Interviewer: How does a nanobody hold a site that combines exposed strand backbone, a hydrophobic patch and a helix rich in glutamates?

The target is dynein light chain: MAEDLKVVIKSVDMGEEMQSEAIEVTTQAVKQSVQEKDMAAHIKREFDKKYQPTWHCIVGKSFGSYVTHETKHFIYFYIGNLAVLLFKSG

The starting nanobody is: QVQLQESGGGLVQAGGSLRLSCAGSGRLPDDLRVAWFRQAPGKEREFVSSITLEGKLLVYRDSVKGRFTIARDNAANAVYLQMNSLKPEDTAVYYCAARELGSRYYYWGQGTQVTVSS

A model of the two together, with the target as the first chain:
């Protein structure tokens, strides 16, 4: 059986329910995908659909980032060993 | 929908521990997602930790990871938050909130005060 997934929210500017949705969509993306780029695509597409374009998502074990985001539309978290950056800009 | 009641708050010295409990009016459904939020005076309410009651997904804000542990009790009647190594910055009203599978929205308990003195 799979072990419990642990998520650590590192930085957030996002409403409580949207935060929960980000984590749930990501949990599904990780279960359904092998490659990090496919996980990012899944998450971005779901958020564009649910919360209107334009969302951006990066998934990886190690990356630097410096981005500008719309207020209340930013979350950065780890799920297991993967870092996930999800934000809306544009 | 199960009603939520927090308990276990109080006054504690820095470095101390408290255990908060979030009890349902009945057995908590296994597909329930339970979260703790906190609100300090003059600040916006913030996420602290959450668990799905099947125990598959644990979420912590970074500032409490390693100090706080969320778990459900053996009978699944409550979720508790074990808070160790408490700091004055942890002083807040702590709220339990729950979200059912398929719902976008949390429903909330009444809150319990935690005060950490230096």
């Amino acid at each position: 059986m799979a072990e419990d997934l642990k998520v650590v929210i590192k930085s957030v500017d996002m409403g409580e329910e949207m935060q929960s949705e980000a984590i749930e969509v990501t949990t599904q993306a990780v279960k359904q995908s092998v490659q990090e780029k496919d996980m990012a695509a899944h998450i971005k597409r779901e958020f564009d659909k649910k919360y209107q374009p334009t969302w951006h998502c990066i998934v990886g074990k190690s990356f630097g980032s410096y981005v500008t985001h719309e207020t209340k539309h930013f979350i950065y978290f780890y799920i297991g060993n993967l870092a996930v950056l999800l934000f809306k800009s544009g | 929908q199960v009603q939520l009641q927090e308990s276990g708050g109080g006054l504690v010295q820095a470095g101390g521990s408290l255990r908060l409990s979030c009890a349902g009016s009945g057995r908590l459904p296994d597909d329930l997602r339970v979260a703790w939020f906190r609100q300090a005076p003059g600040k916006e309410r913030e996420f602290v930790s959450s668990i799905t009651l099947e125990g598959k997904l644990l979420v912590y804000r970074d500032s409490v990871k390693g100090r706080f542990t969320i778990a459900r009790d053996n009978a699944a009647n409550a979720v508790y938050l074990q808070m160790n190594s408490l700091k004055p910055e942890d002083t807040a009203v702590y709220y339990c909130a729950a979200r059912e599978l398929g719902s976008r929205y949390y429903y909330w308990g009444q809150g319990t005060q935690v005060t950490v003195s230096s």

Designer: At the start, binder residues 56 to 62, running from CDR2 into the framework, pair backbone to backbone with the target strand at L5, V7 and I9. CDR1 and CDR3 face the target helix bearing E16, E17, S20, E21 and E24. Numbering is sequential along each chain, not an antibody scheme. Every structure and binding outcome here is a computed estimate, presumably reasonable but never measured.

Interviewer: Could G55E and K56R, together in CDR2, cost the binder some of its grip?

Designer: No, the predicted grip tightens, and this candidate becomes the running best. G55 only brushes target D4, whereas E55 forms a salt bridge with target K31. R56 keeps the lysine's backbone hydrogen bond to target L5 and adds packing and a salt bridge with D4. Both charge pairings plausibly help, but neither substitution can be credited alone.

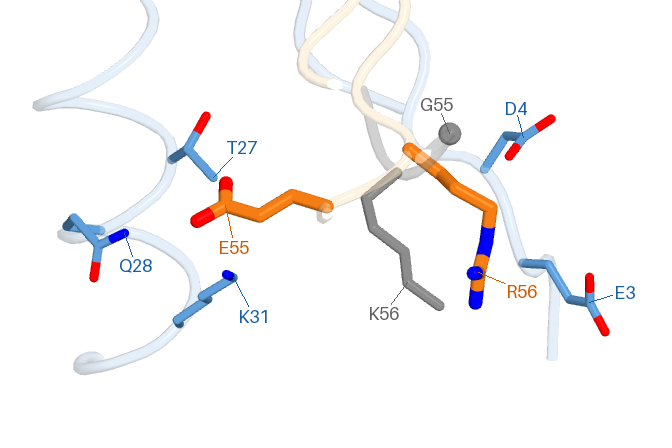
G55E and K56R near target E3, D4, T27, Q28 and K31, with old side chains gray, new ones orange and target residues blue. In every panel, a dashed line is a polar contact in that particular model; a bond that most other predictions lack is treated as absent in the text.

Interviewer: Does E100D, in CDR3, strengthen the binder's hold?

Designer: No, predicted binding gets weaker, so E100 stays. Neither acid has a lasting contact with the target. Binder V59 gains packing against target I23, but R99 loses its hydrogen bond to target S20, and Y106 its packing against target E16 and E17. The shorter side chain may shift the loop.

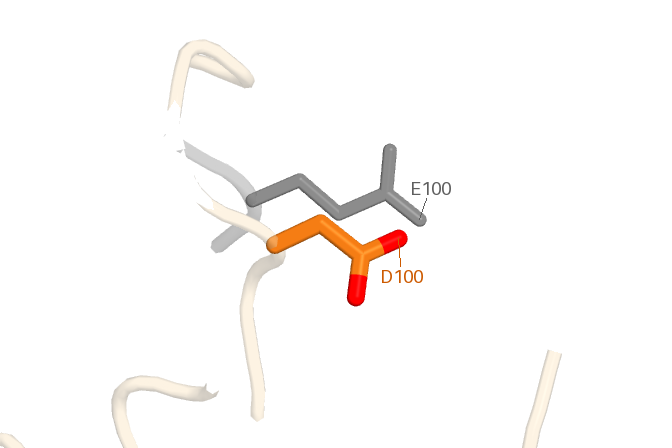
E100D, with no target residue close enough to draw.

Interviewer: Is the L58N candidate, changed in CDR2, going to bind worse?

Designer: Yes, far worse in the prediction. L58 lies against target D4 and K6 while its backbone bonds to L5 and V7. With asparagine, no reliable binding arrangement emerges. Asparagine is more polar and less inclined to form strands, which may undermine the pairing.

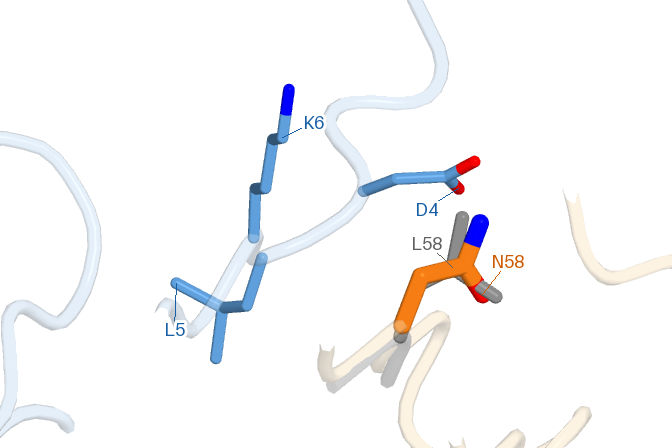
L58N beside target D4, L5 and K6.

Interviewer: How does R99W, in CDR3, alter recognition of the target?

Designer: Predicted recognition worsens sharply. R99 rests against target S20, hydrogen bonds to it, and forms salt bridges with E21 and E24. The tryptophan candidate cannot be placed with confidence, probably because a bulky neutral ring cannot replace a flexible positive charge between those acids.

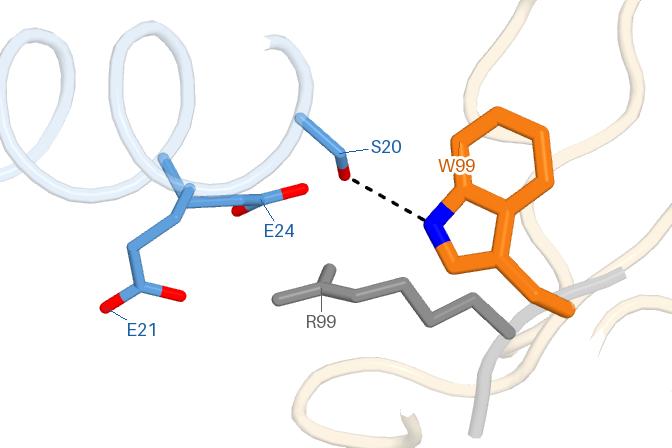
R99W beside target S20, E21 and E24.

Interviewer: Is the effect of V59F on affinity positive, negative or null?

Designer: Strongly negative, as predicted. This CDR2 valine nestles against target V7 and I9, and with phenylalanine the complex becomes uncertain. Both are hydrophobic, so size is the likely problem: a ring may push the paired strands apart.

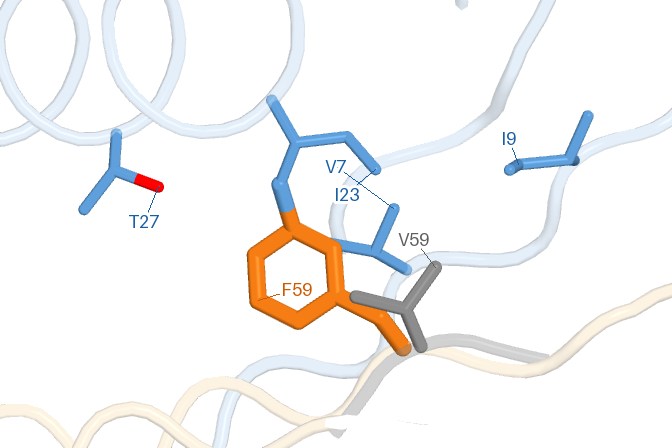
V59F among target V7, I9, I23 and T27.

Interviewer: What is the expected outcome of L53E, in CDR2, relative to the running best?

Designer: Likely improved, and it is carried forward. Neither residue steadily touches the target. Elsewhere, binder R33 trades packing against target E24 for packing and a hydrogen bond with S20, and R56 gains a hydrogen bond to the backbone of target A2. The benefit seems indirect, and its cause is unclear.

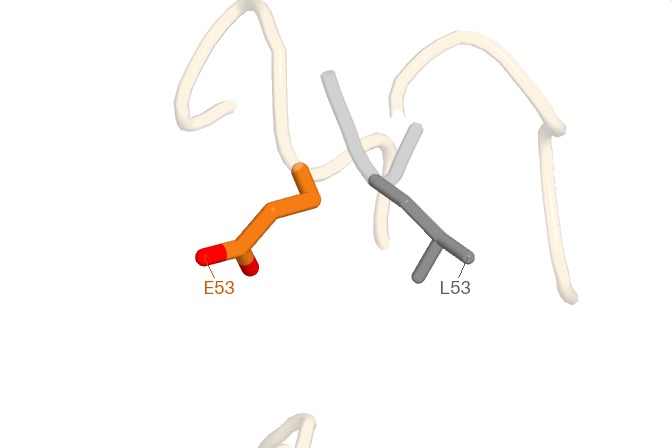
L53E, with no target residue near enough to show.

Interviewer: Could G102E, in CDR3, cost the binder some grip?

Designer: Yes, the modelled grip loosens, so glycine stays. Neither residue engages the target consistently. The only new contact puts binder K65 near the likewise positive target K10. That is unfavorable, but the contacts don't explain how this substitution brings it about.

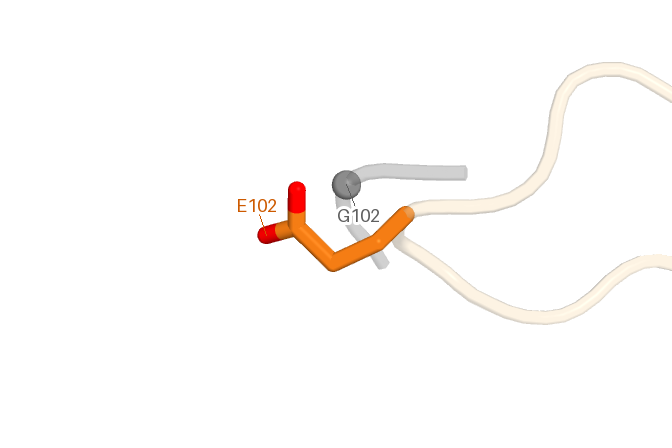
G102E, with no target residue within drawing range.

Interviewer: Does R56W strengthen the hold on the target?

Designer: No, predicted binding gets much weaker. In the running best, R56 packs against target A2 and D4, hydrogen bonds to the backbones of A2 and L5, and pairs its charge with D4. Tryptophan leaves no dependable complex. Lost charge, added bulk or both could be responsible.

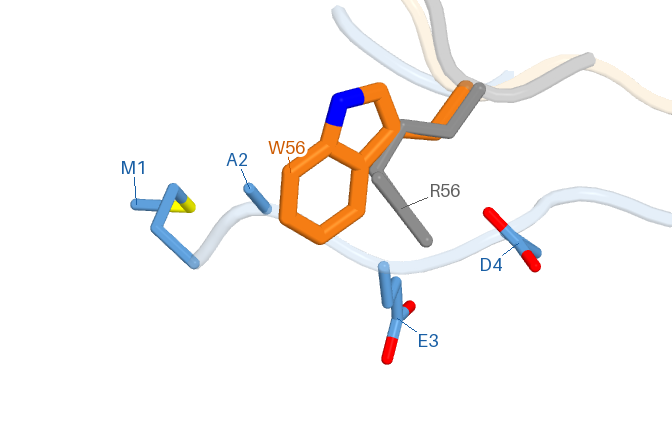
R56W beside target M1, A2, E3 and D4.

Interviewer: Is R33E, a charge reversal in CDR1, going to make binding worse?

Designer: No, it is predicted to bind better and becomes the running best. By now R33 packs against and hydrogen bonds to target S20, without its original salt bridge to E24. Glutamate keeps a hydrogen bond to S20, while binder F47 gains packing against target Q19, and L57 and V59 against target I23. An acid is surprising beside an acidic helix, but closer packing nearby may outweigh any repulsion.

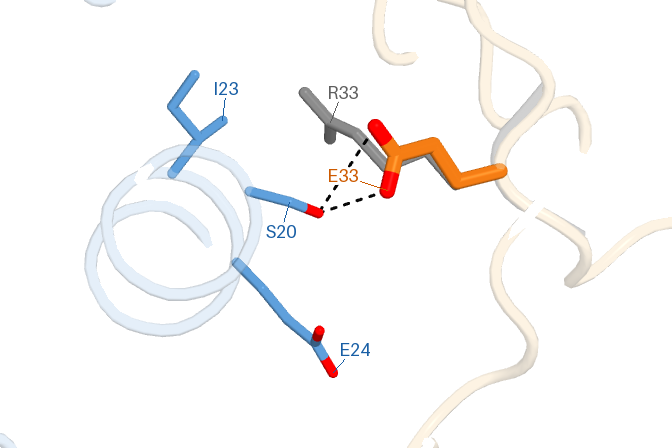
R33E beside target S20, I23 and E24.

Interviewer: How does Y106W, in CDR3, change recognition?

Designer: Modelled recognition worsens greatly. Y106 lies against target E16 and E17, with a backbone hydrogen bond to E17, whereas tryptophan only grazes those residues and S20. Binder E33 and R99 also lose their hydrogen bonds to S20, and R99 its salt bridge to target E21. The larger ring seems to unsettle the fit along the helix.

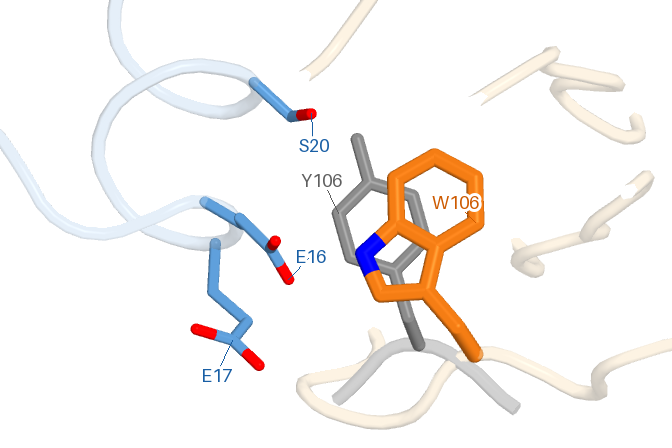
Y106W beside target E16, E17 and S20.

Interviewer: Is E55R positive, negative or null for affinity?

Designer: About null in the prediction, so E55 stays. The glutamate now only skims target T27, Q28 and K31. Arginine makes a salt bridge with target E24, and binder L57 gains packing against target T27, but binder L101 loses its packing against E24. The gains and the loss may cancel.

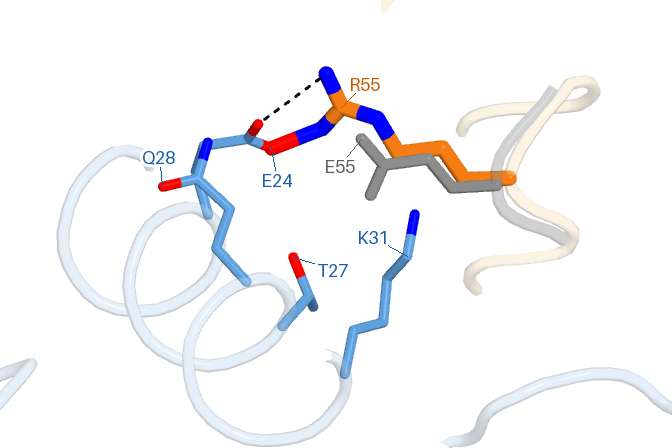
E55R near target E24, T27, Q28 and K31.

Interviewer: What should we expect from E33S with L58R, against the running best?

Designer: Binding is likely much impaired. Serine loses the hydrogen bond to target S20 and scarcely reaches E24. R58 keeps the strand pairing and replaces packing against target D4 with a salt bridge. Binder G102 and Y106 gain hydrogen bonds to target E24 and S20 respectively, but V59 loses its packing against target I23, and R99 its hydrogen bond to S20. The new polar contacts apparently don't compensate, though the blame cannot be divided between the substitutions.

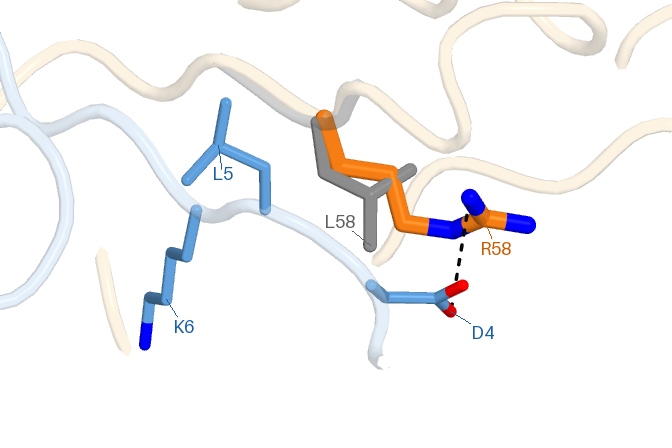
L58R beside target D4, L5 and K6.

Interviewer: Could R56M cost the binder some of its grip?

Designer: Yes, the predicted grip loosens drastically. R56 at this stage rests against target A2 and keeps its backbone bond to L5. Methionine gives no trustworthy placement. Since it is also long and flexible, the missing charge near target E3 and D4 is a reasonable suspect, although the running best no longer shows the D4 salt bridge.

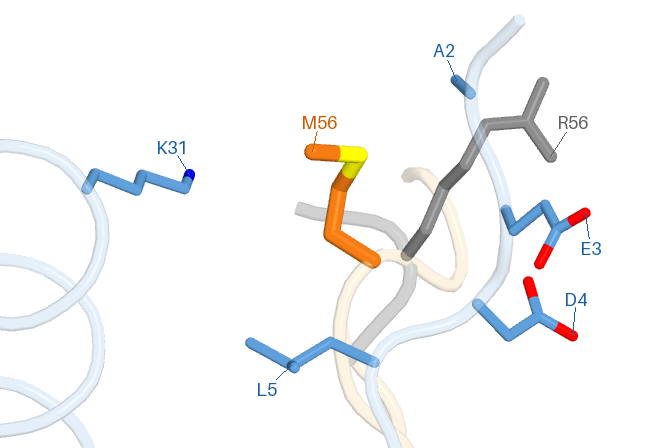
R56M, laid onto the earlier design's pose, near target A2, E3, D4, L5 and K31.

Interviewer: Do V59M and Y106D together strengthen the hold?

Designer: No, computed binding gets far weaker, with no settled arrangement. V59 fits against target V7, I9 and I23, where methionine may be too long. Y106 covers target E16 and E17, where aspartate would remove the ring and add a like charge. Either could account for the result.

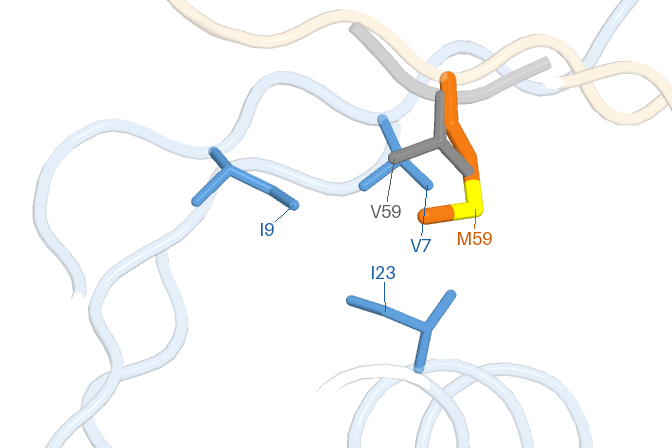
V59M among target V7, I9 and I23.

Interviewer: Is the Y105N candidate, changed in CDR3, going to bind worse?

Designer: No, about equally by prediction, and the running best is unchanged. Tyrosine and asparagine both make only glancing contact with target E17, so this ring seems to contribute little.

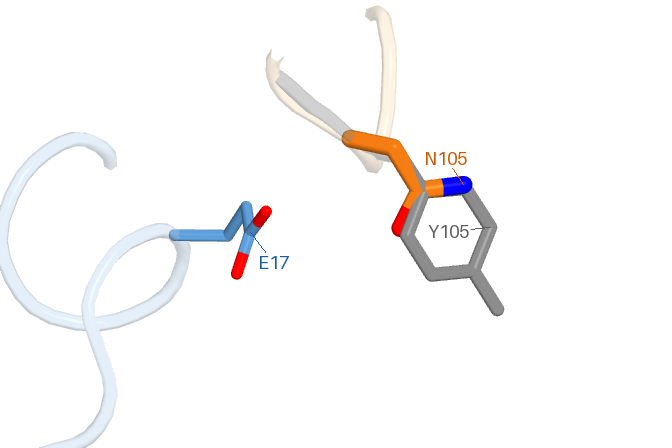
Y105N beside target E17.

Interviewer: How does R56L alter recognition?

Designer: Predicted recognition worsens severely. Arginine contacts target A2 and the L5 backbone, while leucine yields no convincing complex. Tryptophan, methionine and leucine differ in shape but fare alike, and the original lysine supports the strand pairing. That suggests a preference for a long, positively charged side chain.

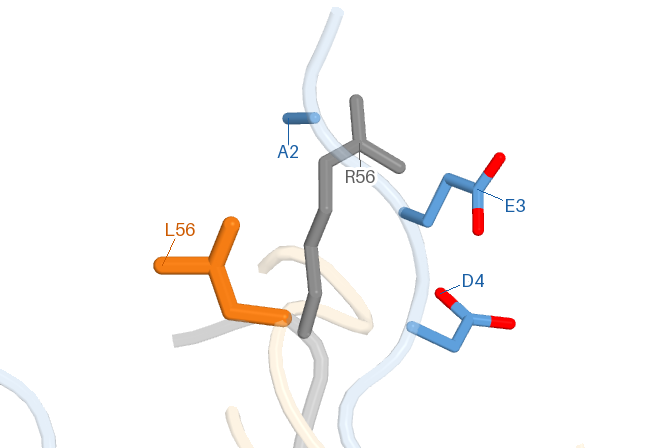
R56L, laid onto the earlier design's pose, near target A2, E3 and D4.

Interviewer: Is the effect of Y105H on affinity positive, negative or null?

Designer: Essentially null, as computed, so tyrosine stays. Histidine, like tyrosine and asparagine, merely brushes target E17, which fits a tolerant position at the rim of the interface.

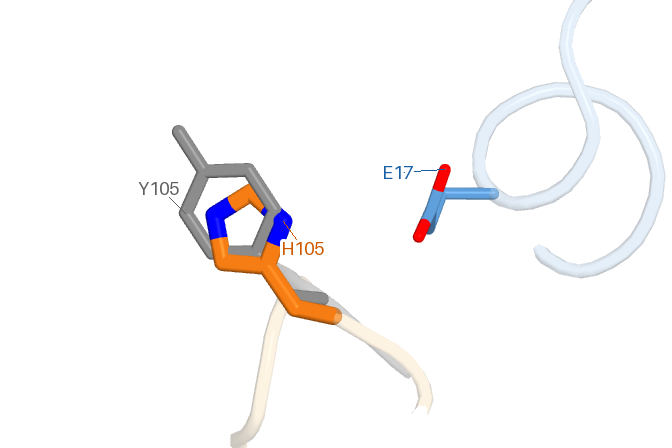
Y105H beside target E17.

Interviewer: Which candidate is best overall?

Designer: The one carrying R33E, L53E, G55E and K56R. It is predicted to bind far better than the start, with a confidently modelled interface.

Its sequence is: QVQLQESGGGLVQAGGSLRLSCAGSGRLPDDLEVAWFRQAPGKEREFVSSITEEERLLVYRDSVKGRFTIARDNAANAVYLQMNSLKPEDTAVYYCAARELGSRYYYWGQGTQVTVSS

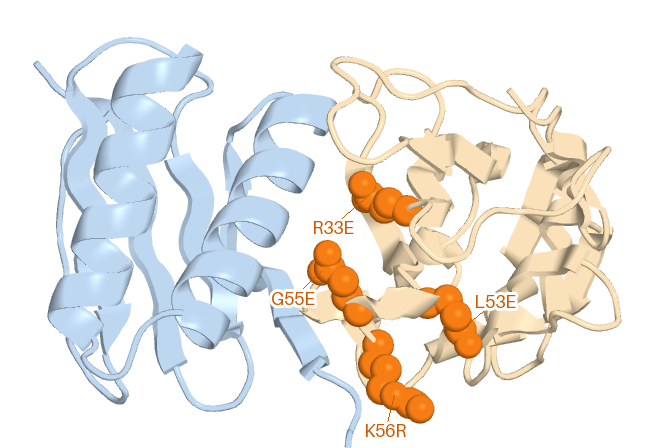
The whole final complex, with the target pale blue, the binder pale orange and the side chains that differ from the start as orange spheres.

Interviewer: What does this target want from a binder?

Designer: The predictions favor a strand paired with target L5, V7 and I9 through the backbones of binder R56, L58, Y60 and D62. Along it, they favor a positive side chain at 56, leucine at 58, and a compact valine at 59, which joins L57 against target I23.

On the helix, they favor binder R99 bridging target E21 and E24, Y106 lying against target E16 and E17, and glutamate over arginine at 33, hydrogen bonded to target S20. The framework adds salt bridges from binder E44, R45 and D62 to target K72, E16 and K10 respectively, plus packing from binder F37, F47, K65 and W108, though no candidate tests these.

Binder positions 55 and 105 tolerate some variety. Residues without steady contacts still matter, with glutamate favored at 53 and 100, and glycine at 102. The predictions argue against hydrophobic replacements at 56, asparagine at 58, and bulkier aromatic side chains at 59, 99 or 106. They also give no reason to assume that an extra salt bridge helps when existing packing is lost along the way.